# Pairing a Minibinder with a DUF5659 Strand

We begin with a 71-residue minibinder that lays one of its strands alongside a strand of its target, a DUF5659 domain-containing protein from Planctomycetaceae.

The target: MSRSVNVVAMVKDGERFVFLFDAESAPQLLQTFGHYAADPELNFTWYDAAVLSQRVRQLQAEAKETTTKFRRSA

The starting design: QKDRNGFVAMRIFYDEEDNGHVLEFHDPNGRLWIVTMTGLKMPKDEVRKIFYAVVKLVEEEEEEEEEEEEQ

In silico complex, binder last:
């Protein structure tokens, strides 16, 4: 049974945010983005939270898509 | 030439009851790194290895950008 760890990083003006997650912990990570955006001491905005959340969902969808990639497109 | 041993101050907290970790530290250049591992179930040594690999990748990309600007 292989174990996948995904990484999402954001670099801002001398600060670096690195998030490690797997499929099981991804919902908690999305919640963490909101907590960071609400923290006025972090250089982390609601816009950043939205962008990173979308990125996390894209990575999860890509992993799932590699196994079920017969989606009708047109 | 940078032969420092890595990061100036690094603390890794793993709380089995909360199942969450945040690693905060400053690298030798004074940059703040915030690493979040909420809900991730893996040994601290493995997390540390992945983190260092990511840090190295980011620093290599920044060095390449600086070299291009100098040219």
């Amino acid at each position: 049974m292989s174990r996948s760890v995904n990484v999402v990083a954001m670099v801002k003006d001398g600060e670096r945010f690195v998030f490690l997650f797997d499929a099981e912990s991804a919902p908690q990570l999305l919640q963490t983005f909101g907590h960071y955006a609400a923290d006025p001491e972090l250089n982390f905005t609601w816009y950043d939270a939205a962008v990173l959340s979308q990125r996390v969902r894209q990575l999860q969808a890509e992993a799932k898509e590699t196994t079920t990639k017969f989606r009708r497109s047109a | 030439q940078k032969d420092r041993n890595g990061f100036v101050a690094m603390r890794i907290f793993y709380d089995e009851e909360d199942n969450g970790h945040v690693l905060e530290f400053h690298d030798p250049n004074g940059r703040l790194w915030i690493v979040t591992m909420t809900g991730l179930k893996m040994p601290k040594d493995e997390v540390r290895k992945i983190f260092y690999a990511v840090v190295k990748l980011v620093e290599e990309e920044e060095e390449e950008e600086e070299e291009e600007e100098e040219q």

Along the binder's third strand, Leu32, Ile34 and Thr36 form backbone hydrogen bonds with target Gly14, Arg16, Val18 and Leu20. Binder Leu40 follows in a loop, and Ile50 and Val54 reach in from the binder's helix. Every structure and verdict on binding here is predicted, and none is measured. Each trial makes swaps in the best design so far, which we call the template.

## Trial 1

We swap N19L and E62K, and computed binding goes down. Binder Asn19 only grazes target Gln28, and binder Glu62 has no lasting partner. The variant cannot be placed reliably, and those sparse contacts do not tell us why. We keep the starting design.

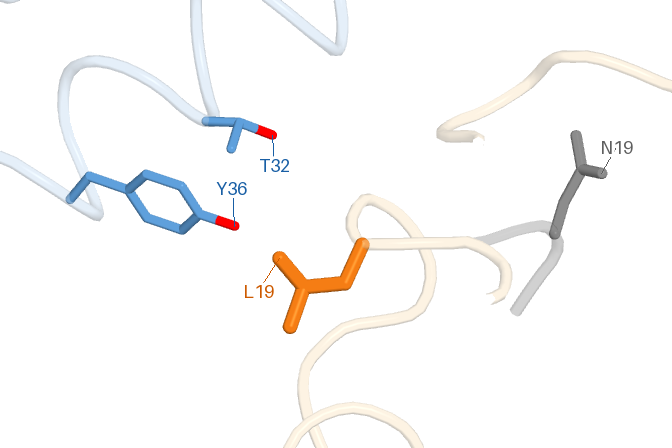
N19L laid onto the earlier pose, with the old side chain gray, the new one orange, and target Thr32 and Tyr36 blue. Here and below, any dashes link polar atoms that lie close in one sampled model; only those that persist from model to model count as bonds in the text.

## Trial 2

With M37L and T38Y, the design underperforms in silico. In the template, Met37 rests on target Leu20 and Thr38 on target Gln28. The variant's position is uncertain, so we can only suspect that a bulky ring or a newly branched side chain fits this end of the strand poorly. Neither swap stays.

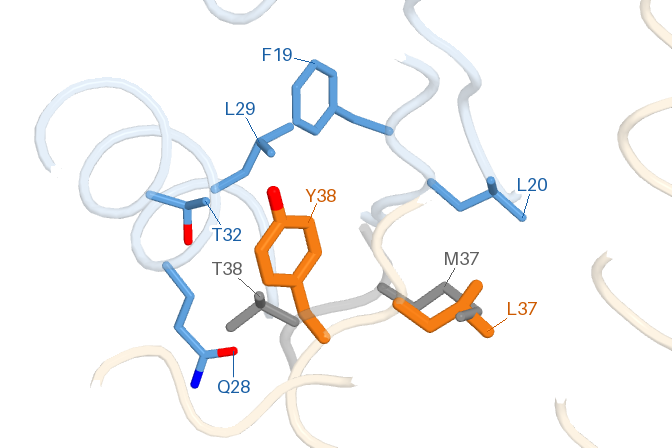
T38Y and M37L with target Phe19, Leu20, Gln28, Leu29 and Thr32.

## Trial 3

Next come L32N and T36L, which lower computed binding and are dropped. Both positions normally pair with the target's backbone, and binder Thr36 also meets target Phe19 and hydrogen-bonds to target Tyr36. No dependable pose emerges afterward. Asparagine and leucine each favor strands less than the residue they replace, which may weaken the pairing.

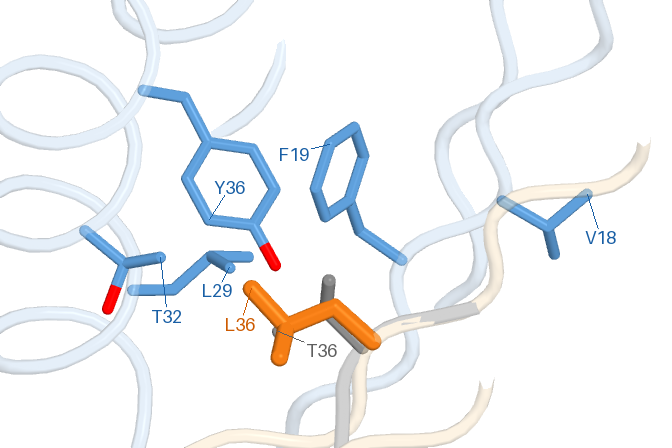
T36L among target Val18, Phe19, Leu29, Thr32 and Tyr36.

## Trial 4

V22R and V47T leave computed binding about level. On the binder's second strand, Val22 just reaches target Tyr36, whereas the longer arginine lies against target Tyr36 and Leu42. Binder position 47 stays out of contact. The added contact brings no clear benefit, and the template stands.

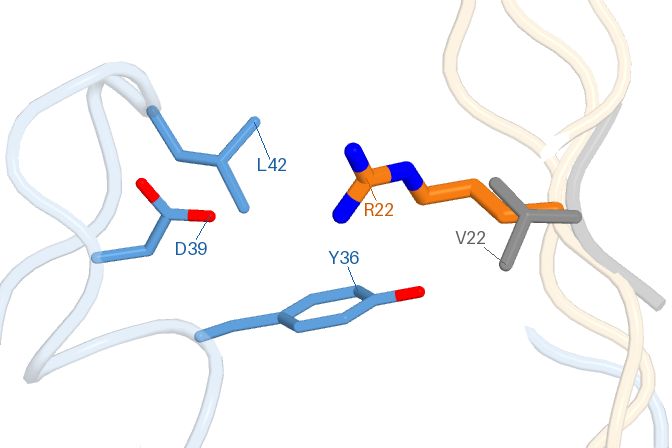
V22R beside target Tyr36, Asp39 and Leu42.

## Trial 5

Now we try I50R with E62K, and the design performs much the same in silico. Binder Ile50 sits against target Val5, while arginine merely skims that residue and target Leu20. Binder position 62 is unengaged either way. Looser packing seems tolerated here, but we keep neither swap.

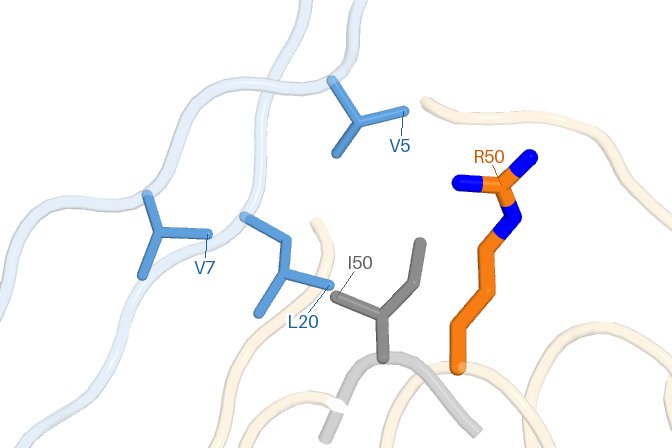
I50R near target Val5, Val7 and Leu20.

## Trial 6

After L32E and V54L, computed binding falls. Binder Leu32 normally bonds through its backbone to target Gly14 and Arg16, and binder Val54 touches target Val18. The variant has no trustworthy placement. Glutamate may unsettle the strand, or leucine may crowd the helix contact. Both are discarded.

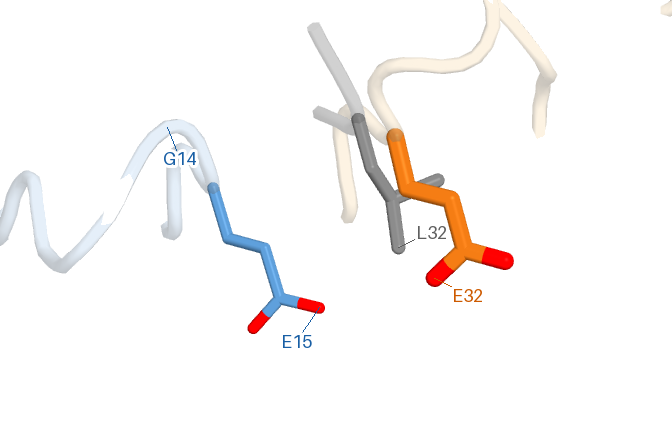
L32E beside target Gly14 and Glu15.

## Trial 7

M37W, L40N, V58Y and E62D together underperform in silico. Beforehand, binder Met37 and Leu40 share target Leu20, with Leu40 also covering target Phe21 and Asp22. Binder Val58 brushes target Arg16, and binder Glu62 is free. Larger rings or a polar residue could disturb this packing, but without a reliable new pose we cannot tell. The template is unchanged.

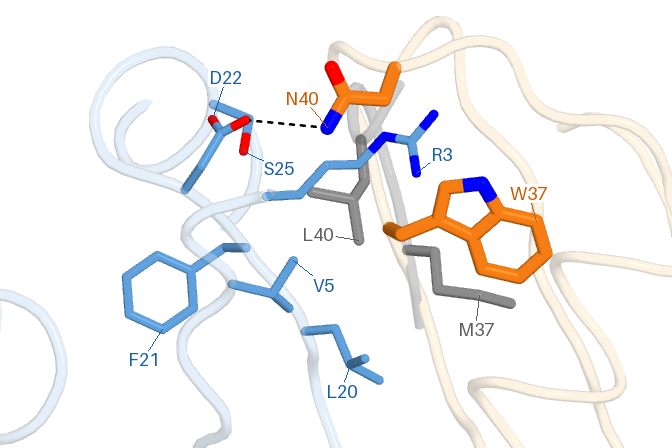
L40N and M37W with target Arg3, Val5, Leu20, Phe21, Asp22 and Ser25.

## Trial 8

We pair I34V with V35K, and computed binding drops. Binder Ile34 and Val35 lie against target Phe17 and Val18, respectively. The variant settles into no convincing pose, plausibly because we have trimmed one hydrophobic contact and put a charge into the other. We set it aside.

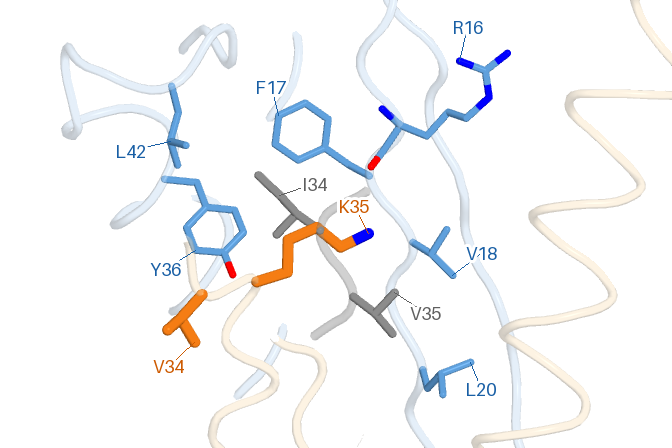
I34V and V35K laid onto the earlier pose, with target Arg16, Phe17, Val18, Leu20, Tyr36 and Leu42.

## Trial 9

We combine D18L, I50Y, E63D and E66I, and computed binding goes up. In a binder loop, Asp18 has no stable partner, but leucine settles onto Thr32, His35 and Tyr36 of a target helix. Binder Tyr50 keeps isoleucine's contact with target Val5 and adds target Leu20. Binder positions 63 and 66 remain unengaged. Broader hydrophobic coverage is a likely explanation, though no swap is isolated. This becomes the template.

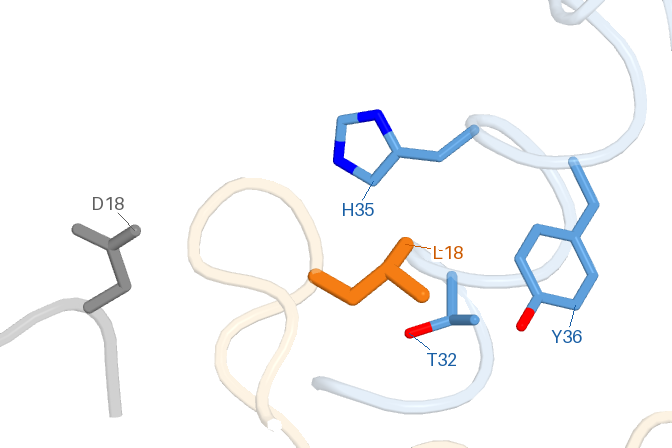
D18L with target Thr32, His35 and Tyr36, the old binder laid onto the new pose.

## Trial 10

The variant with E62R and E69M outperforms the template in silico. By now binder Glu62 has a salt bridge with target Arg16, which arginine gives up, and binder position 69 has no steady partner before or after. Binder Thr38 and Val54 also lose packing, so the contacts do not explain the gain. Both swaps carry forward.

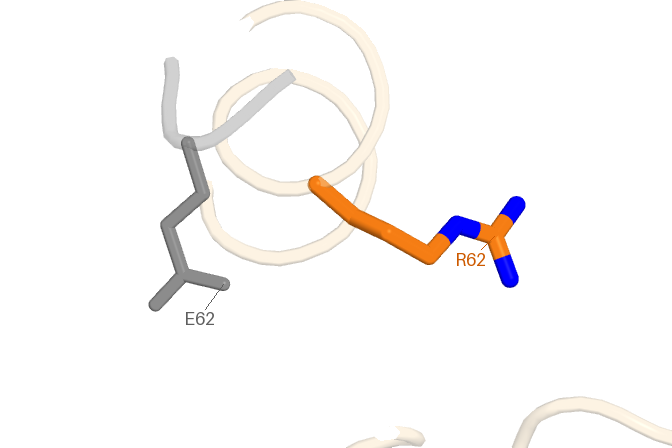
E62R, with the old binder laid onto the new pose and no target residue close enough to draw.

## Trial 11

G30A and L40I send computed binding sharply down. Binder Leu40 spans target Leu20, Phe21, Asp22 and Ser25, whereas isoleucine retains only Phe21. Binder Ala30 adds a faint touch on target Gly14, while binder Arg31 loses its packing against target Arg16. Isoleucine branches nearer the backbone and may fit badly, though losing glycine's flexibility could also matter. We keep the template.

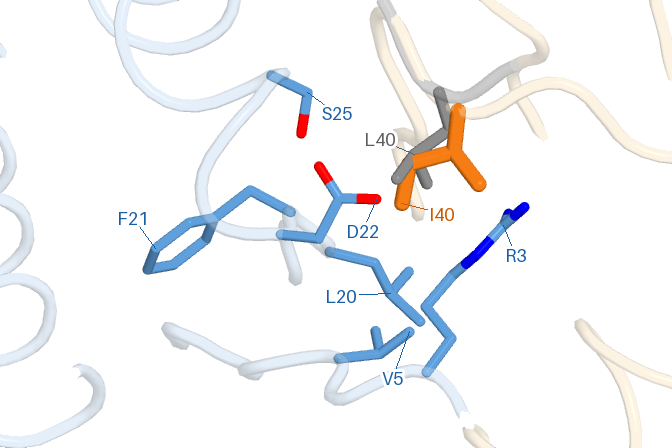
L40I among target Arg3, Val5, Leu20, Phe21, Asp22 and Ser25.

## Trial 12

With T38V and Q71L, computed binding rises. Binder Thr38 hydrogen-bonds to target Thr32, while valine, similar in shape but nonpolar, nestles against target Gln28, Leu29 and Thr32. At the binder's tail, previously free position 71 now grazes target Ser2, and binder Ile66 and Glu67 gain contacts with the target's strands. Either region could supply the benefit, and both swaps enter the template.

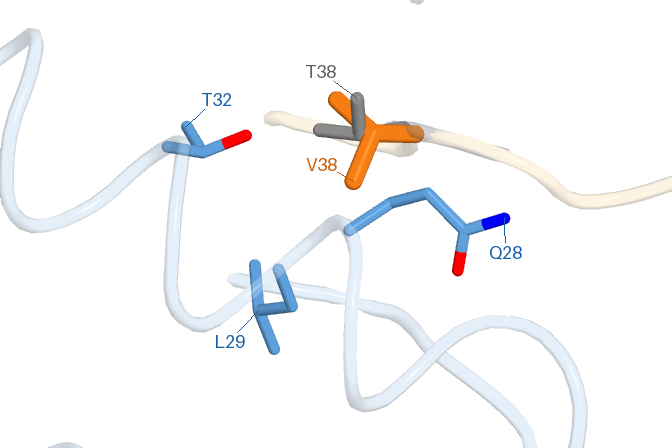
T38V beside target Gln28, Leu29 and Thr32.

## Trial 13

Swapping T36V and E70H gives a design that underperforms in silico. Binder Val36 preserves threonine's backbone pairing and its packing with target Phe19 and Tyr36, but lacks the hydroxyl that bonds to that tyrosine. Binder position 70 has no persistent contact either way. The missing hydrogen bond is a plausible cost, and we drop the pair.

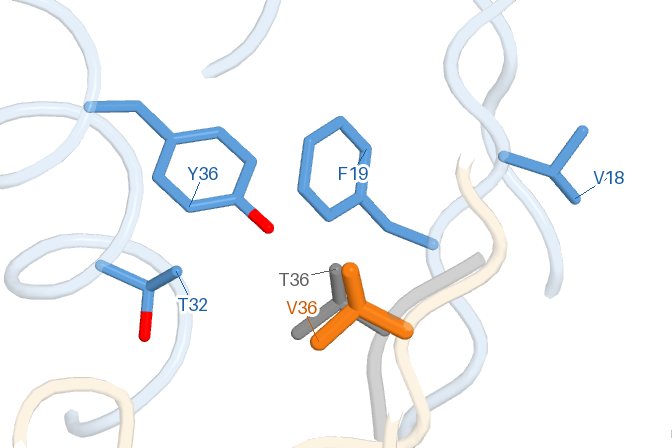
T36V with target Val18, Phe19, Thr32 and Tyr36.

## Trial 14

E70H returns alongside E59S, and computed binding hardly moves. Neither binder position holds onto the target before or after, and the template stays. This suggests, without proving, that T36V is responsible for the loss in trial 13.

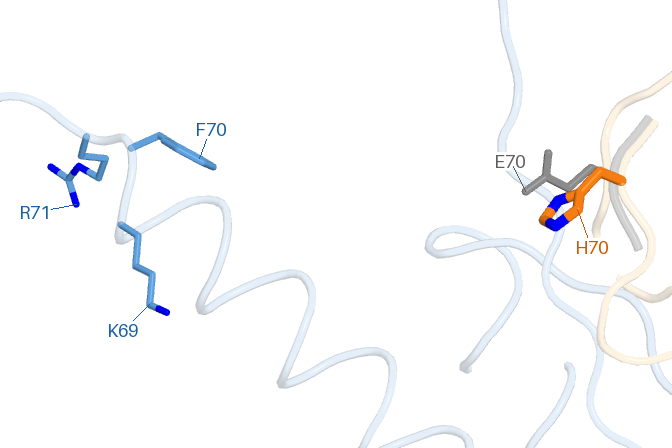
The binder's E70H near target Lys69, Phe70 and Arg71.

## Trial 15

Here T36V comes with E61M, and the design outperforms in silico. Binder Val36 again keeps its packing and loses the hydrogen bond to target Tyr36. Where binder Glu61 is unengaged, methionine lies across target Ala9 and Val11, and its backbone bonds to target Arg16. The pose shifts too, bringing binder Asn19 to target Gln28 and binder Ile34 to target Leu42. Comparison with trial 13 points to methionine as the likelier source of the gain. We adopt both swaps.

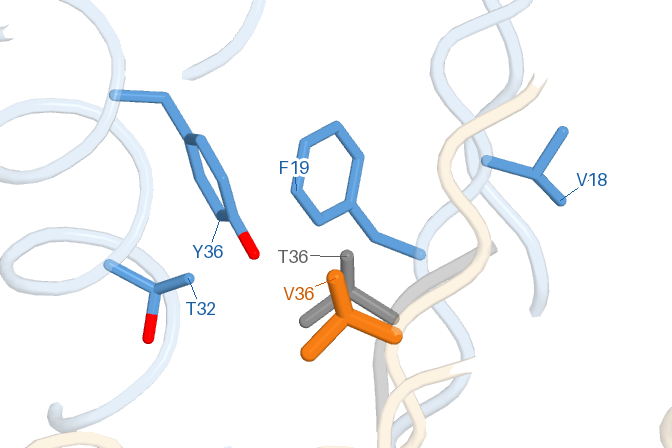
T36V beside target Val18, Phe19, Thr32 and Tyr36.

## Trial 16

K41R and E68Q take computed binding down. Binder Lys41 makes a backbone hydrogen bond to target Arg3, and binder Glu68 forms a salt bridge with target Arg55. Neither replacement keeps a steady contact. Neutral glutamine cannot sustain the charge pair, although either loss may contribute. The template holds.

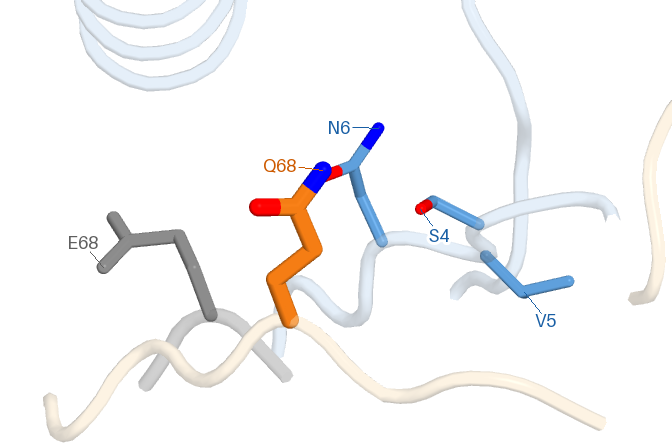
E68Q with target Ser4, Val5 and Asn6, the old binder laid onto the new pose.

## Trial 17

For E24R and R31H, the result in silico is roughly a tie. Binder position 24 goes from no contact to brushing target Leu42. Binder His31 stays against target Gly14 and removes a positive charge near target Arg16. Any relief may be offset elsewhere, as binder Leu40 and Tyr50 lose target Leu20, though binder Phe51 picks it up. Neither swap is kept.

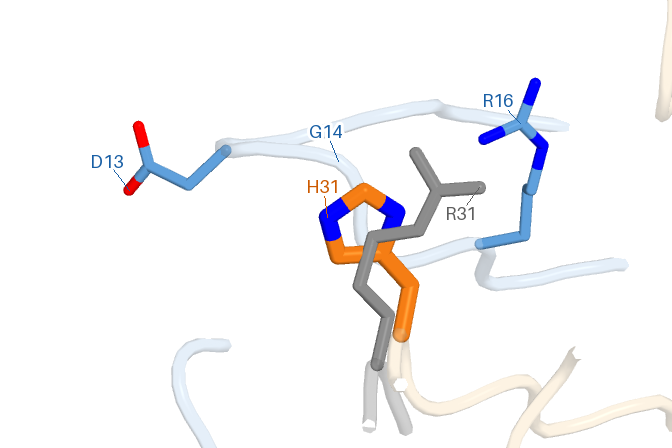
R31H near target Asp13, Gly14 and Arg16.

## Trial 18

We make E17A, K41R, E68S and E70D, and computed binding goes far down. Binder position 17 skims target His35 in both versions. The other swaps lose, in order, the backbone bond to target Arg3, the salt bridge with target Arg55 and a hydrogen bond to target Ser4. Binder Val54 also leaves target Val7 and Val18. These accumulated losses may explain a steeper fall than in trial 16, and we discard the variant.

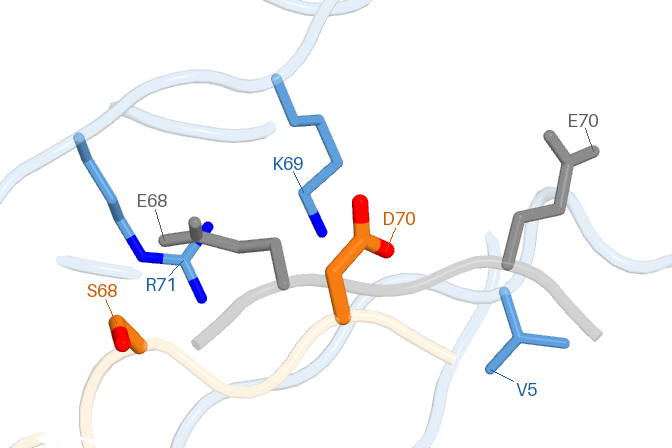
E68S and E70D with target Val5, Lys69 and Arg71, the old binder laid onto the new pose.

## What this target wants

The best design comes from trial 15 and carries D18L, T36V, T38V, I50Y, E61M, E62R, E63D, E66I, E69M and Q71L. It far outperforms the start in silico, with a confidently predicted interface.

Its sequence: QKDRNGFVAMRIFYDEELNGHVLEFHDPNGRLWIVVMVGLKMPKDEVRKYFYAVVKLVEEMRDEEIEEMEL

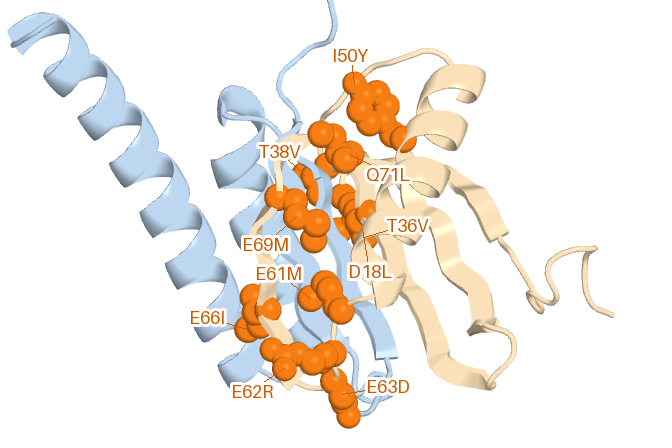
The final complex, with the target pale blue, the binder pale orange and side chains that differ from the start as orange spheres.

The predictions favor a binder that pairs with two target strands. Binder positions 32, 34, 36 and 38 follow the target backbone from Arg16 to Leu20, while the tail, from 64 to 71, runs along target Val11 to Val5. Binder Ile66 and Met69, unengaged when introduced, end up in this interface.

Around that pairing, the predictions favor mostly hydrophobic side chains: Ile34, Val35 and Met37 along the binder's strand, Leu18 and Val38 against the target helix, and Leu40, Tyr50, Val54 and Met61 over the target's strands. Binder position 36 appears to suit a small branched residue, with threonine's hydroxyl possibly an advantage. Among polar contacts, they favor keeping binder Lys41 by target Arg3 and an acidic residue at binder position 68, opposite target Arg55.

Because swaps come in groups, the cautions are inferences too. The predictions lean against charged or much bulkier residues in the third strand's packed positions, against replacing binder Leu40 even with isoleucine, and against neutralizing the tail's salt bridge.